Engineer: The target is a Desulfosporosinus protein containing an RNA polymerase sigma-70 region 4 domain: MDIGSAIKIVAALANGVDPHTGEFMQIEGPFQNPNTVRALFLAIKGLELLEAKEKRSNRLPSSAGKAWTISDDEELVKEFDNGRTIKELSEEHGRTVGAIRLRLTKLGKIESEVTNNLPSNPWGPEEDNQLIKDFDVGVPLNELSSKLGRNIGAIQTRLLTLGRKVF

The starting design is a 68-residue minibinder: SKAQREQYRRIIRMLEAAIDVLEERLEKWKAEAAASGSEEDKEDVRVLEEAIEGLLEVIKEIENILNN

Co-folded model of the target and the binder:
């Protein structure tokens, strides 16, 4: 049973409603007792607190949220290798785009972009020409990275800037 | 009546399932409160415990009706 379903069930009972049929329950029963109604409201409070905390945890980066299991990692890697985008993976796994990128970085599938987009190291026209030439003849991105001394993320970003489809 | 007794047994099963939802997280939250020492975390644990206790009381009340 999920938390939302549990809240609906307990709230229906607190209102004297059968959660299964939606009909009002018998007036002479436990659900008209003030102590029973109070207990049901305490249960609603606990379930709503639980729901709120789990929704907040699901929005946080994976370092602050639920741990990635081995099964989650294997599925993520398989889907990424099959061509799923980071945005699609974010939606499927209920994780932020940043969390997906961070996890893929830790798994060695992508590189960090921060150190390779420094303003003090702009792309020159000769580097651009070499990048385009090598990319157009089919040089893999990892070889381009090694040859030019720039990470794969920087290569991808520059190729997109130069009008090349990167994937 | 037979129909009312069946209704109450269904309600007990639903309440037991709601208790399971709360209990699945309670031990994790207790460990987190003990590790942090935070009064906010301790209060959150008390809220879950009160929720579980409340549902157990409702079940016991229904069971008393069914056993009469």
């Amino acid at each position: 049973m999920d938390i939302g379903s549990a809240i609906k069930i307990v709230a229906a009972l607190a209102n004297g409603v059968d959660p299964h049929t939606g009909e009002f329950m018998q007036i002479e029963g436990p659900f008209q007792n003030p102590n029973t109604v109070r207990a049901l409201f305490l249960a609603i409070k606990g379930l709503e607190l639980l729901e709120a905390k789990e929704k907040r945890s699901n929005r946080l980066p994976s370092s602050a949220g639920k741990a990635w299991t081995i099964s989650d990692d294997e599925e993520l890697v398989k889907e990424f290798d099959n061509g799923r985008t980071i945005k699609e993976l974010s939606e499927e796994h209920g994780r932020t785009v940043g969390a997906i990128r961070l996890r893929l970085t830790k798994l060695g599938k992508i590189e960090s972009e921060v150190t390779n987009n420094l303003p003090s190291n702009p792309w020159g026209p000769e580097e651009d020409n070499q990048l385009i030439k090598d990319f157009d003849v089919g040089v893999p991105l990892n070889e381009l990275s090694s040859k030019l001394g720039r990470n794969i993320g920087a290569i991808q970003t520059r190729l997109l800037t130069l009008g090349r489809k990167v994937f | 009546s037979k129909a009312q007794r069946e209704q109450y047994r269904r309600i007990i099963r639903m309440l037991e399932a709601a208790i399971d939802v709360l209990e699945e997280r309670l031990e994790k939250w207790k460990a987190e409160a003990a590790a942090s020492g935070s009064e906010e975390d301790k209060e959150d644990v008390r809220v879950l415990e009160e929720a579980i206790e409340g549902l157990l009381e409702v079940i016991k009340e229904i069971e008393n009706i069914l056993n009469n």

How does it sit?

Analyst: Two helices lie along a largely hydrophobic surface. In the first, I11, M14, L15, V21 and L22 cover target residues including I3, I9, L13, F31 and L47. The second runs from target L49 past A43 to P30. Binder R10, R25 and D44 form salt bridges with target D18, E54 and K53, respectively. All structures and outcomes here are computed predictions, and real binding may differ.

Engineer: What do Y8H, L22A, D44Y and G54A do together?

Analyst: This mutant is a poorer predicted binder than the start. A22 hardly reaches target L47, and Y44 cannot keep the salt bridge to target K53. A54 gains contact with target A39 and L42, but the losses apparently outweigh that.

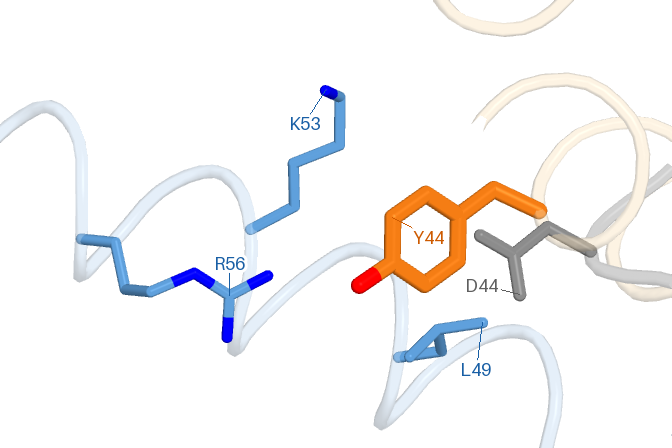
D44Y beside target L49, K53 and R56, with the old side chain gray, the new one orange and target residues blue. Throughout, dashed lines are the polar contacts of just the one model drawn; a bond that most other predictions lack is treated as absent in the text.

Engineer: How about Y8W, A18L and D44I?

Analyst: They are expected to reduce affinity sharply. L18 reaches target A6, I9 and V10, but neighboring M14, L15 and A17 each lose a contact, so leucine may crowd the site. W8 rests on target P30 and F31, while I44 gives up the salt bridge.

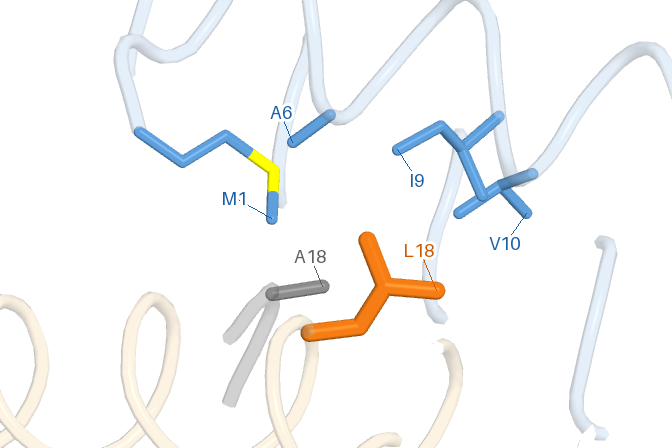
A18L with target M1, A6, I9 and V10.

Engineer: And I11L, D41W, L48V and A51W?

Analyst: A large predicted loss, although L11 touches more of the target. W51 leaves target A43 for L42, K45 and G46, and binder V47 loses its hold on target K45 and L49. Tryptophan may be too bulky where alanine lets the helices approach closely.

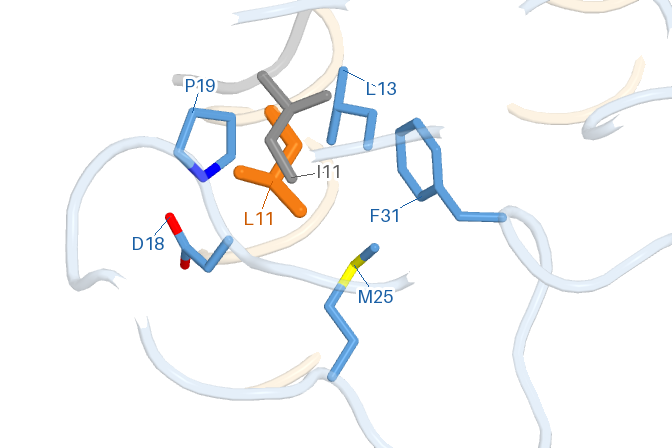
I11L among target L13, D18, P19, M25 and F31.

Engineer: What about E50Q, L55Y and I65V?

Analyst: The set is predicted to be strongly deleterious. Q50 and V65 change little locally. Y55 reaches across to hydrogen-bond with the backbone of target A6, while A17, V21 and R25 lose contacts, suggesting that the ring displaces the first helix.

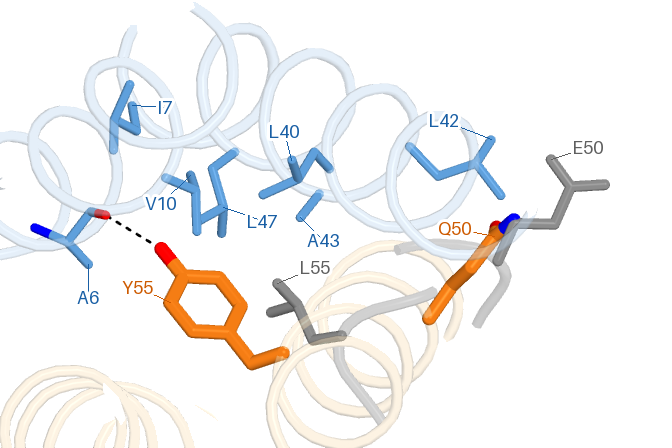
L55Y and E50Q with target A6, V10, L42, A43 and L47.

Engineer: How do Q7M, Y8F, L22N and R25D fare?

Analyst: They make a far poorer predicted binder, with no reliable placement on the target. Plausibly, M7 forfeits the hydrogen bond to target D18, N22 puts a polar group against target L47, and D25 repels target E54.

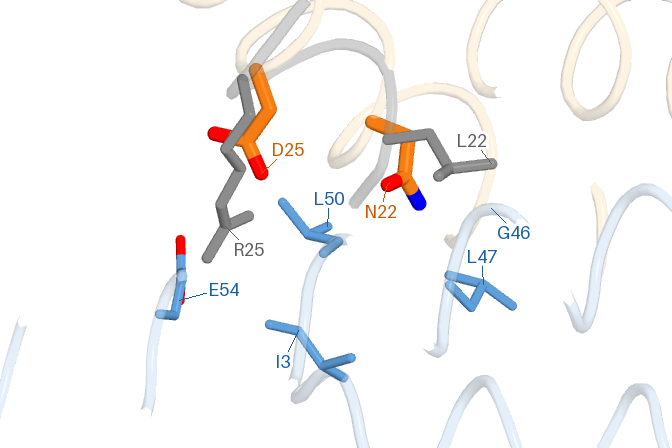
L22N and R25D overlaid on the starting pose, near target L47, L50 and E54.

Engineer: And Y8W, L22Q, R25E and I65L?

Analyst: Predicted affinity drops steeply. W8 and L65 meet target P30, and Q22 and E25 still touch target L47 and L50, but the salt bridge to target E54 is gone. Keeping a contact probably counts for little when its polarity or charge is unsuitable.

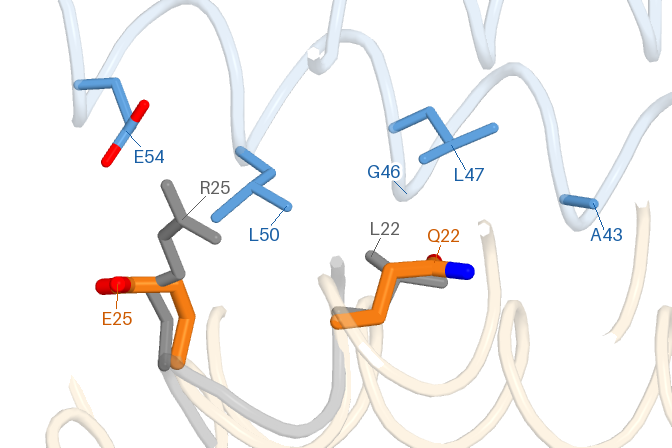
L22Q and R25E near target L47, L50 and E54, with the old binder overlaid on the new pose.

Engineer: What follows from L15M, A18G and V47Y?

Analyst: A large predicted loss, and the binder's position becomes uncertain. Glycine could weaken the first helix, methionine alters the side chain against target L13, and tyrosine may not fit beside target K45 and L49. These possibilities cannot be separated.

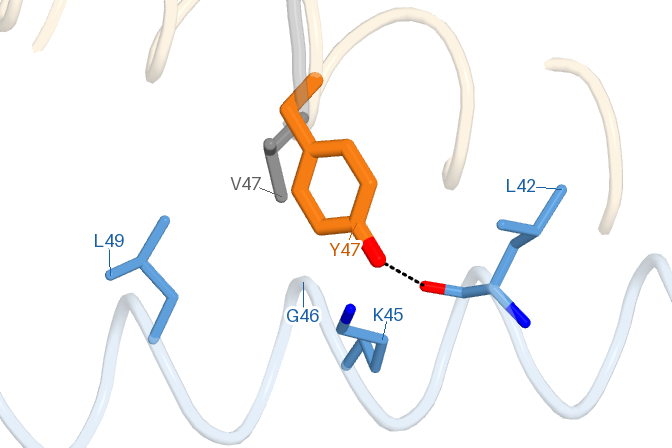
V47Y with target L42, K45, G46 and L49.

Engineer: How about Q7G, R10K, L55I and E61Y?

Analyst: They are expected to reduce affinity. Neither G7 nor K10 holds the target steadily, so both polar links to target D18 disappear. I55 stays on target A43, and Y61 adds a hydrogen bond to target N33, apparently without compensating.

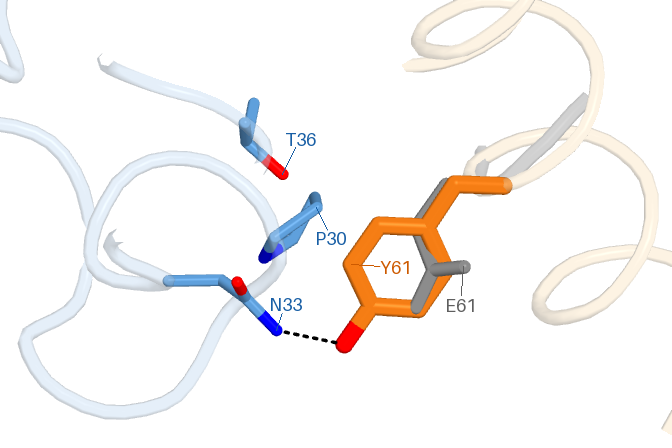
E61Y with target P30, N33 and T36.

Engineer: What about Y8F, I11D and D44N?

Analyst: This mutant is predicted to be highly deleterious. D11 loses target L13 and sets a charge against target F31, likely a costly replacement for hydrophobic isoleucine. N44 also drops the salt bridge to target K53. The starting design remains the incumbent.

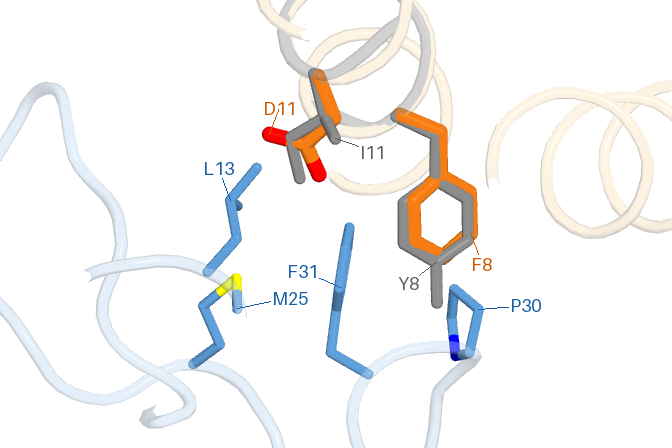
I11D and Y8F near target L13, P30 and F31, with the old binder overlaid on the new pose.

Engineer: And W29L, L48V and G54A?

Analyst: A predicted gain, so all three carry forward into a new incumbent. L29 keeps target L50 and K53 while releasing L49, and V48 moves from target G46 to L50. A54 adds a methyl against target A39 and L42, and alanine generally favors helices. Smaller side chains around target L50 may fit more snugly, but no substitution earns the credit alone: L48V and G54A also appear in poorer mutants.

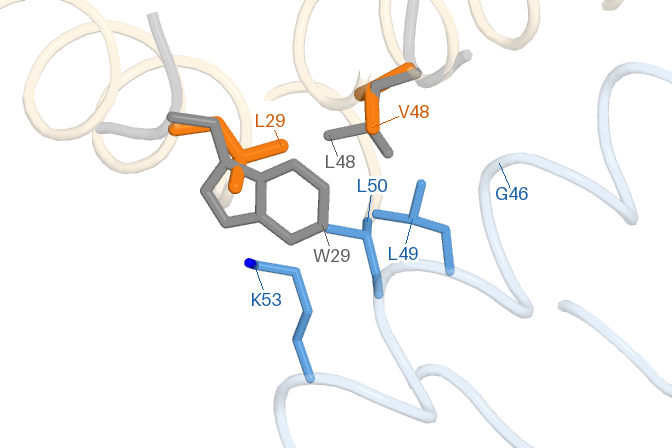
W29L and L48V with target G46, L49, L50 and K53.

Engineer: On that incumbent, what do R10M, V21T, R25Y and A51E do?

Analyst: They give a much poorer predicted binder with no dependable pose. E51 would put a charge in the close contact with target A43, T21 adds polarity beside target M1 and I3, and both arginines lose their charge. Any of these could contribute.

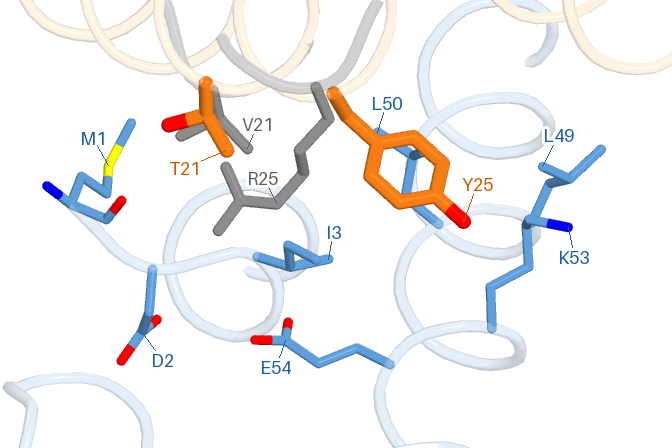
V21T and R25Y overlaid on the incumbent's pose, near target M1, I3, L50 and E54.

Engineer: How about Q4M, A17E, A18V and I62L?

Analyst: They are expected to enhance affinity, and all four join the incumbent. Where A18 only grazes the target, V18 nestles against its A6, I9, V10 and L47. L62 adds target P30 to its contact with F31, while M4 and E17 change little. Better hydrophobic filling is the likely explanation, with valine perhaps fitting where leucine crowds.

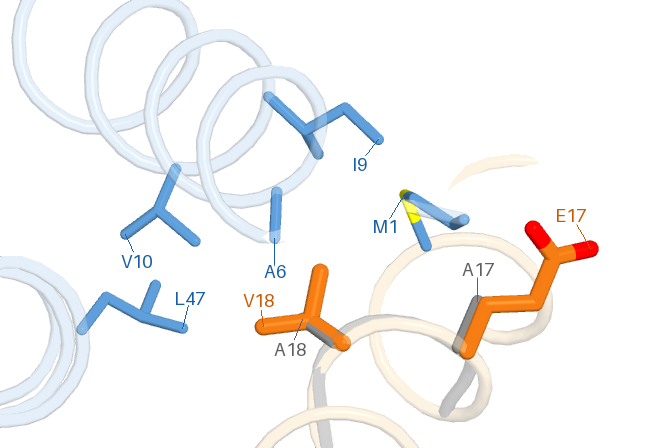
A18V and A17E near target M1, A6, I9, V10 and L47, with the old binder overlaid on the new pose.

Engineer: What about R10Q, E17D, A31R and E61K?

Analyst: The combination is predicted to be neutral, leaving the incumbent in place. Q10 trades the salt bridge with target D18 for a hydrogen bond to target H20, and D17 still meets target M1. R31 faces no steady partner, and K61 only brushes the surface.

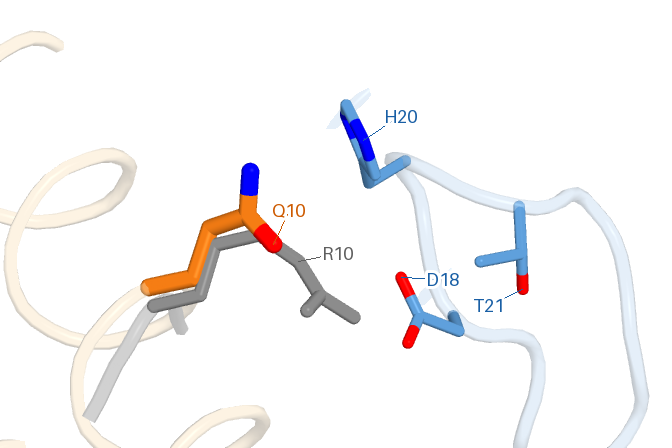
R10Q with target D18, H20 and T21.

Engineer: And E17G, V21L, E27P and K42I?

Analyst: Predicted affinity hardly changes, so none is kept. G17 largely releases target M1, while L21 covers target M1, D2 and I3. Binder positions 27 and 42 lie outside the interface. Proline usually disrupts a helix, and the contacts do not explain its tolerance here.

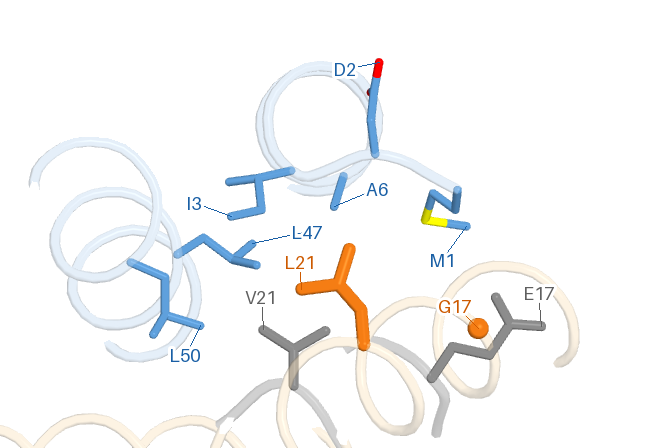
V21L and E17G with target M1, D2 and I3.

Engineer: How do R10V, E17K and E27L fare?

Analyst: Neither a predicted gain nor a loss, and the incumbent stays. V10 touches target H20 without any salt bridge, and K17 meets target M1 despite the charge reversal. The arginine at 10 and the charge at 17 both seem dispensable here.

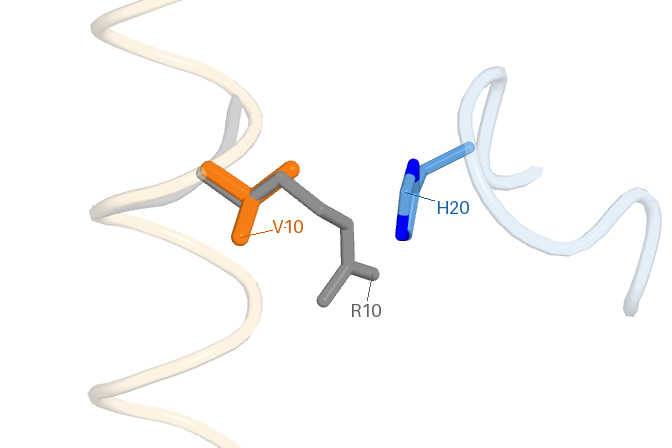
R10V beside target H20, with the old binder overlaid on the new pose.

Engineer: What do Y8W, V58D and E61L do?

Analyst: They are expected to reduce affinity greatly. W8 stays on target P30 and D58 on target T36, but binder V18, A51 and A54 each lose a hydrophobic contact. A carboxylate replacing valine at the interface may unsettle the packing further along.

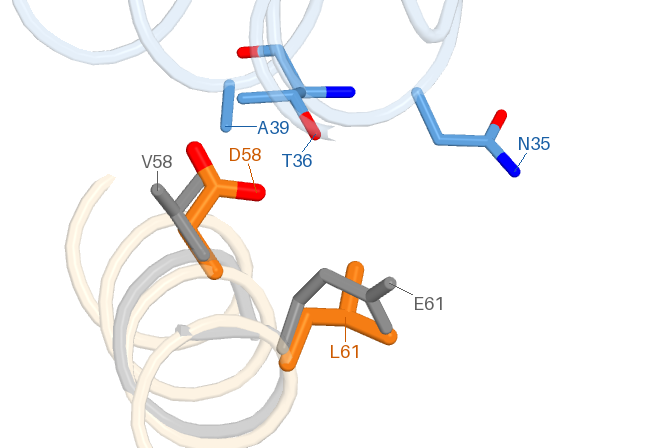
V58D and E61L near target N35, T36 and A39, with the old binder overlaid on the new pose.

Engineer: How about V21L, E27K and V47I?

Analyst: These are predicted to be neutral and are not carried forward. I47 keeps target K45 and L49, and K27 stays clear of the interface. L21 holds target I3 but loses M1, which binder V18 picks up. Modest aliphatic growth seems tolerated at 21 and 47.

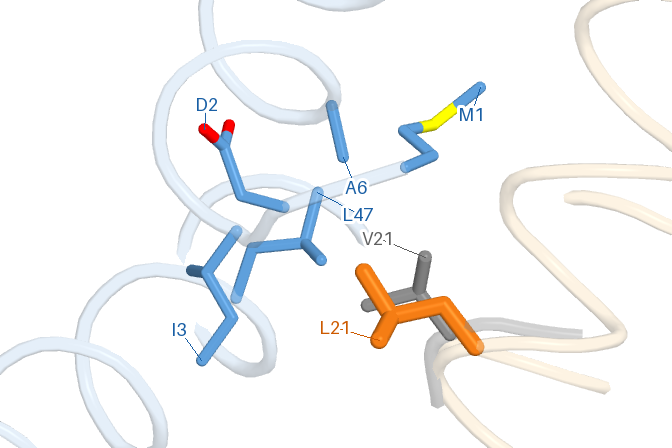
V21L with target M1, I3, A6 and L47.

Engineer: And R10Q, V21L, D44W and V58Y?

Analyst: A large predicted loss. R10Q and V21L appear in neutral mutants, so suspicion falls on the aromatics. W44 forfeits the salt bridge to target K53. Y58 spreads over target F31, T36 and L40, while binder V18 loses target V10 and L47, perhaps because the ring props the interface open.

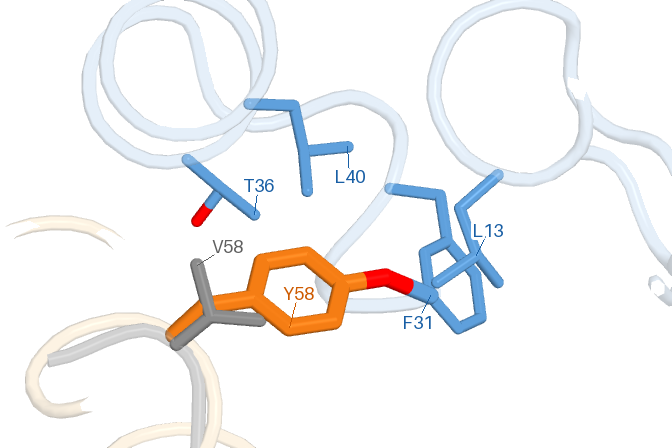
V58Y near target L13, F31, T36 and L40, with the old binder overlaid on the new pose.

Engineer: What about R10A, E17S, V58L and L62F?

Analyst: This is a far poorer predicted binder, and its pose shifts. L58 adds target A39, but F62 loses target F31. Binder Q7, L15 and V18 also lose their links to target D18, L13 and L47, respectively. Since positions 10 and 17 tolerate other changes, added bulk at 58 and 62 is the likelier cause.

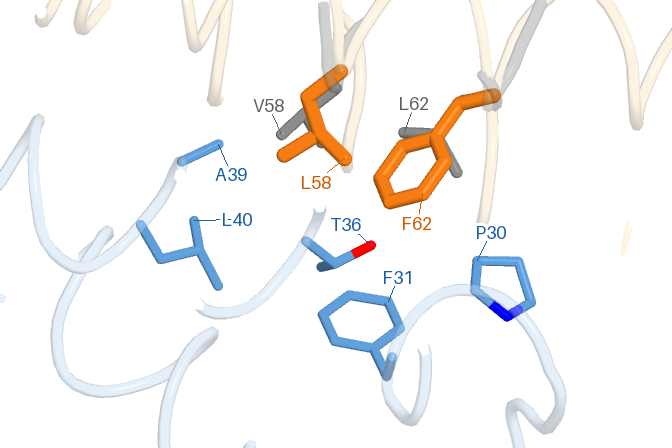
V58L and L62F near target P30, F31, T36 and A39, with the old binder overlaid on the new pose.

Engineer: Which design comes out best overall?

Analyst: The incumbent carrying Q4M, A17E, A18V, W29L, L48V, G54A and I62L. It is a better predicted binder than the start, with a confidently modelled interface: SKAMREQYRRIIRMLEEVIDVLEERLEKLKAEAAASGSEEDKEDVRVVEEAIEALLEVIKELENILNN

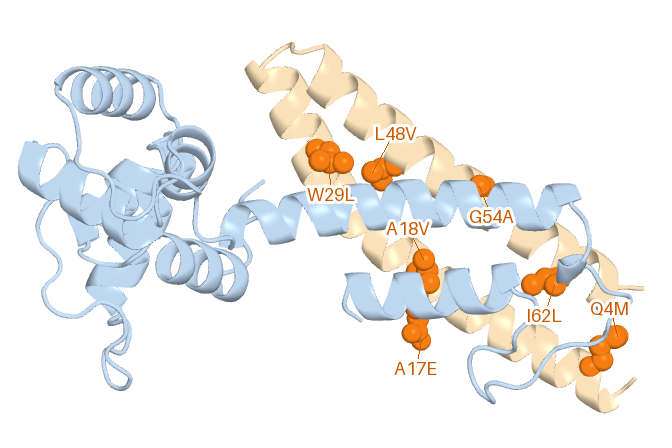
The final complex, with the target pale blue, the binder pale orange and side chains that differ from the start as orange spheres.

Engineer: So what does this target want from a binder?

Analyst: The predictions favor closely fitted aliphatic side chains, though every substitution is judged in combination. On the first helix, I11 and L15 cover target L13, V18 fills the patch around target A6, I9 and V10, and L22 meets target L47. L29 and V48 share target L50. On the second helix, small alanines at 51 and 54 face target A43, A39 and L42, followed by L55, V58 and L62 reaching toward target F31. Positions 21 and 47 accept slightly larger aliphatics.

At the edges, the predictions favor keeping Q7, R25 and D44 opposite target D18, E54 and K53. Y8 also stays, though the contacts do not explain why every mutant replacing it fares worse. Positions 10, 17 and 27 are more permissive. The features to avoid are acidic residues at 11, 25, 51 or 58, small or polar residues at 22, and aromatic bulk at 47, 51, 55, 58 or 62. Extra contacts from one large side chain often come with predicted losses elsewhere.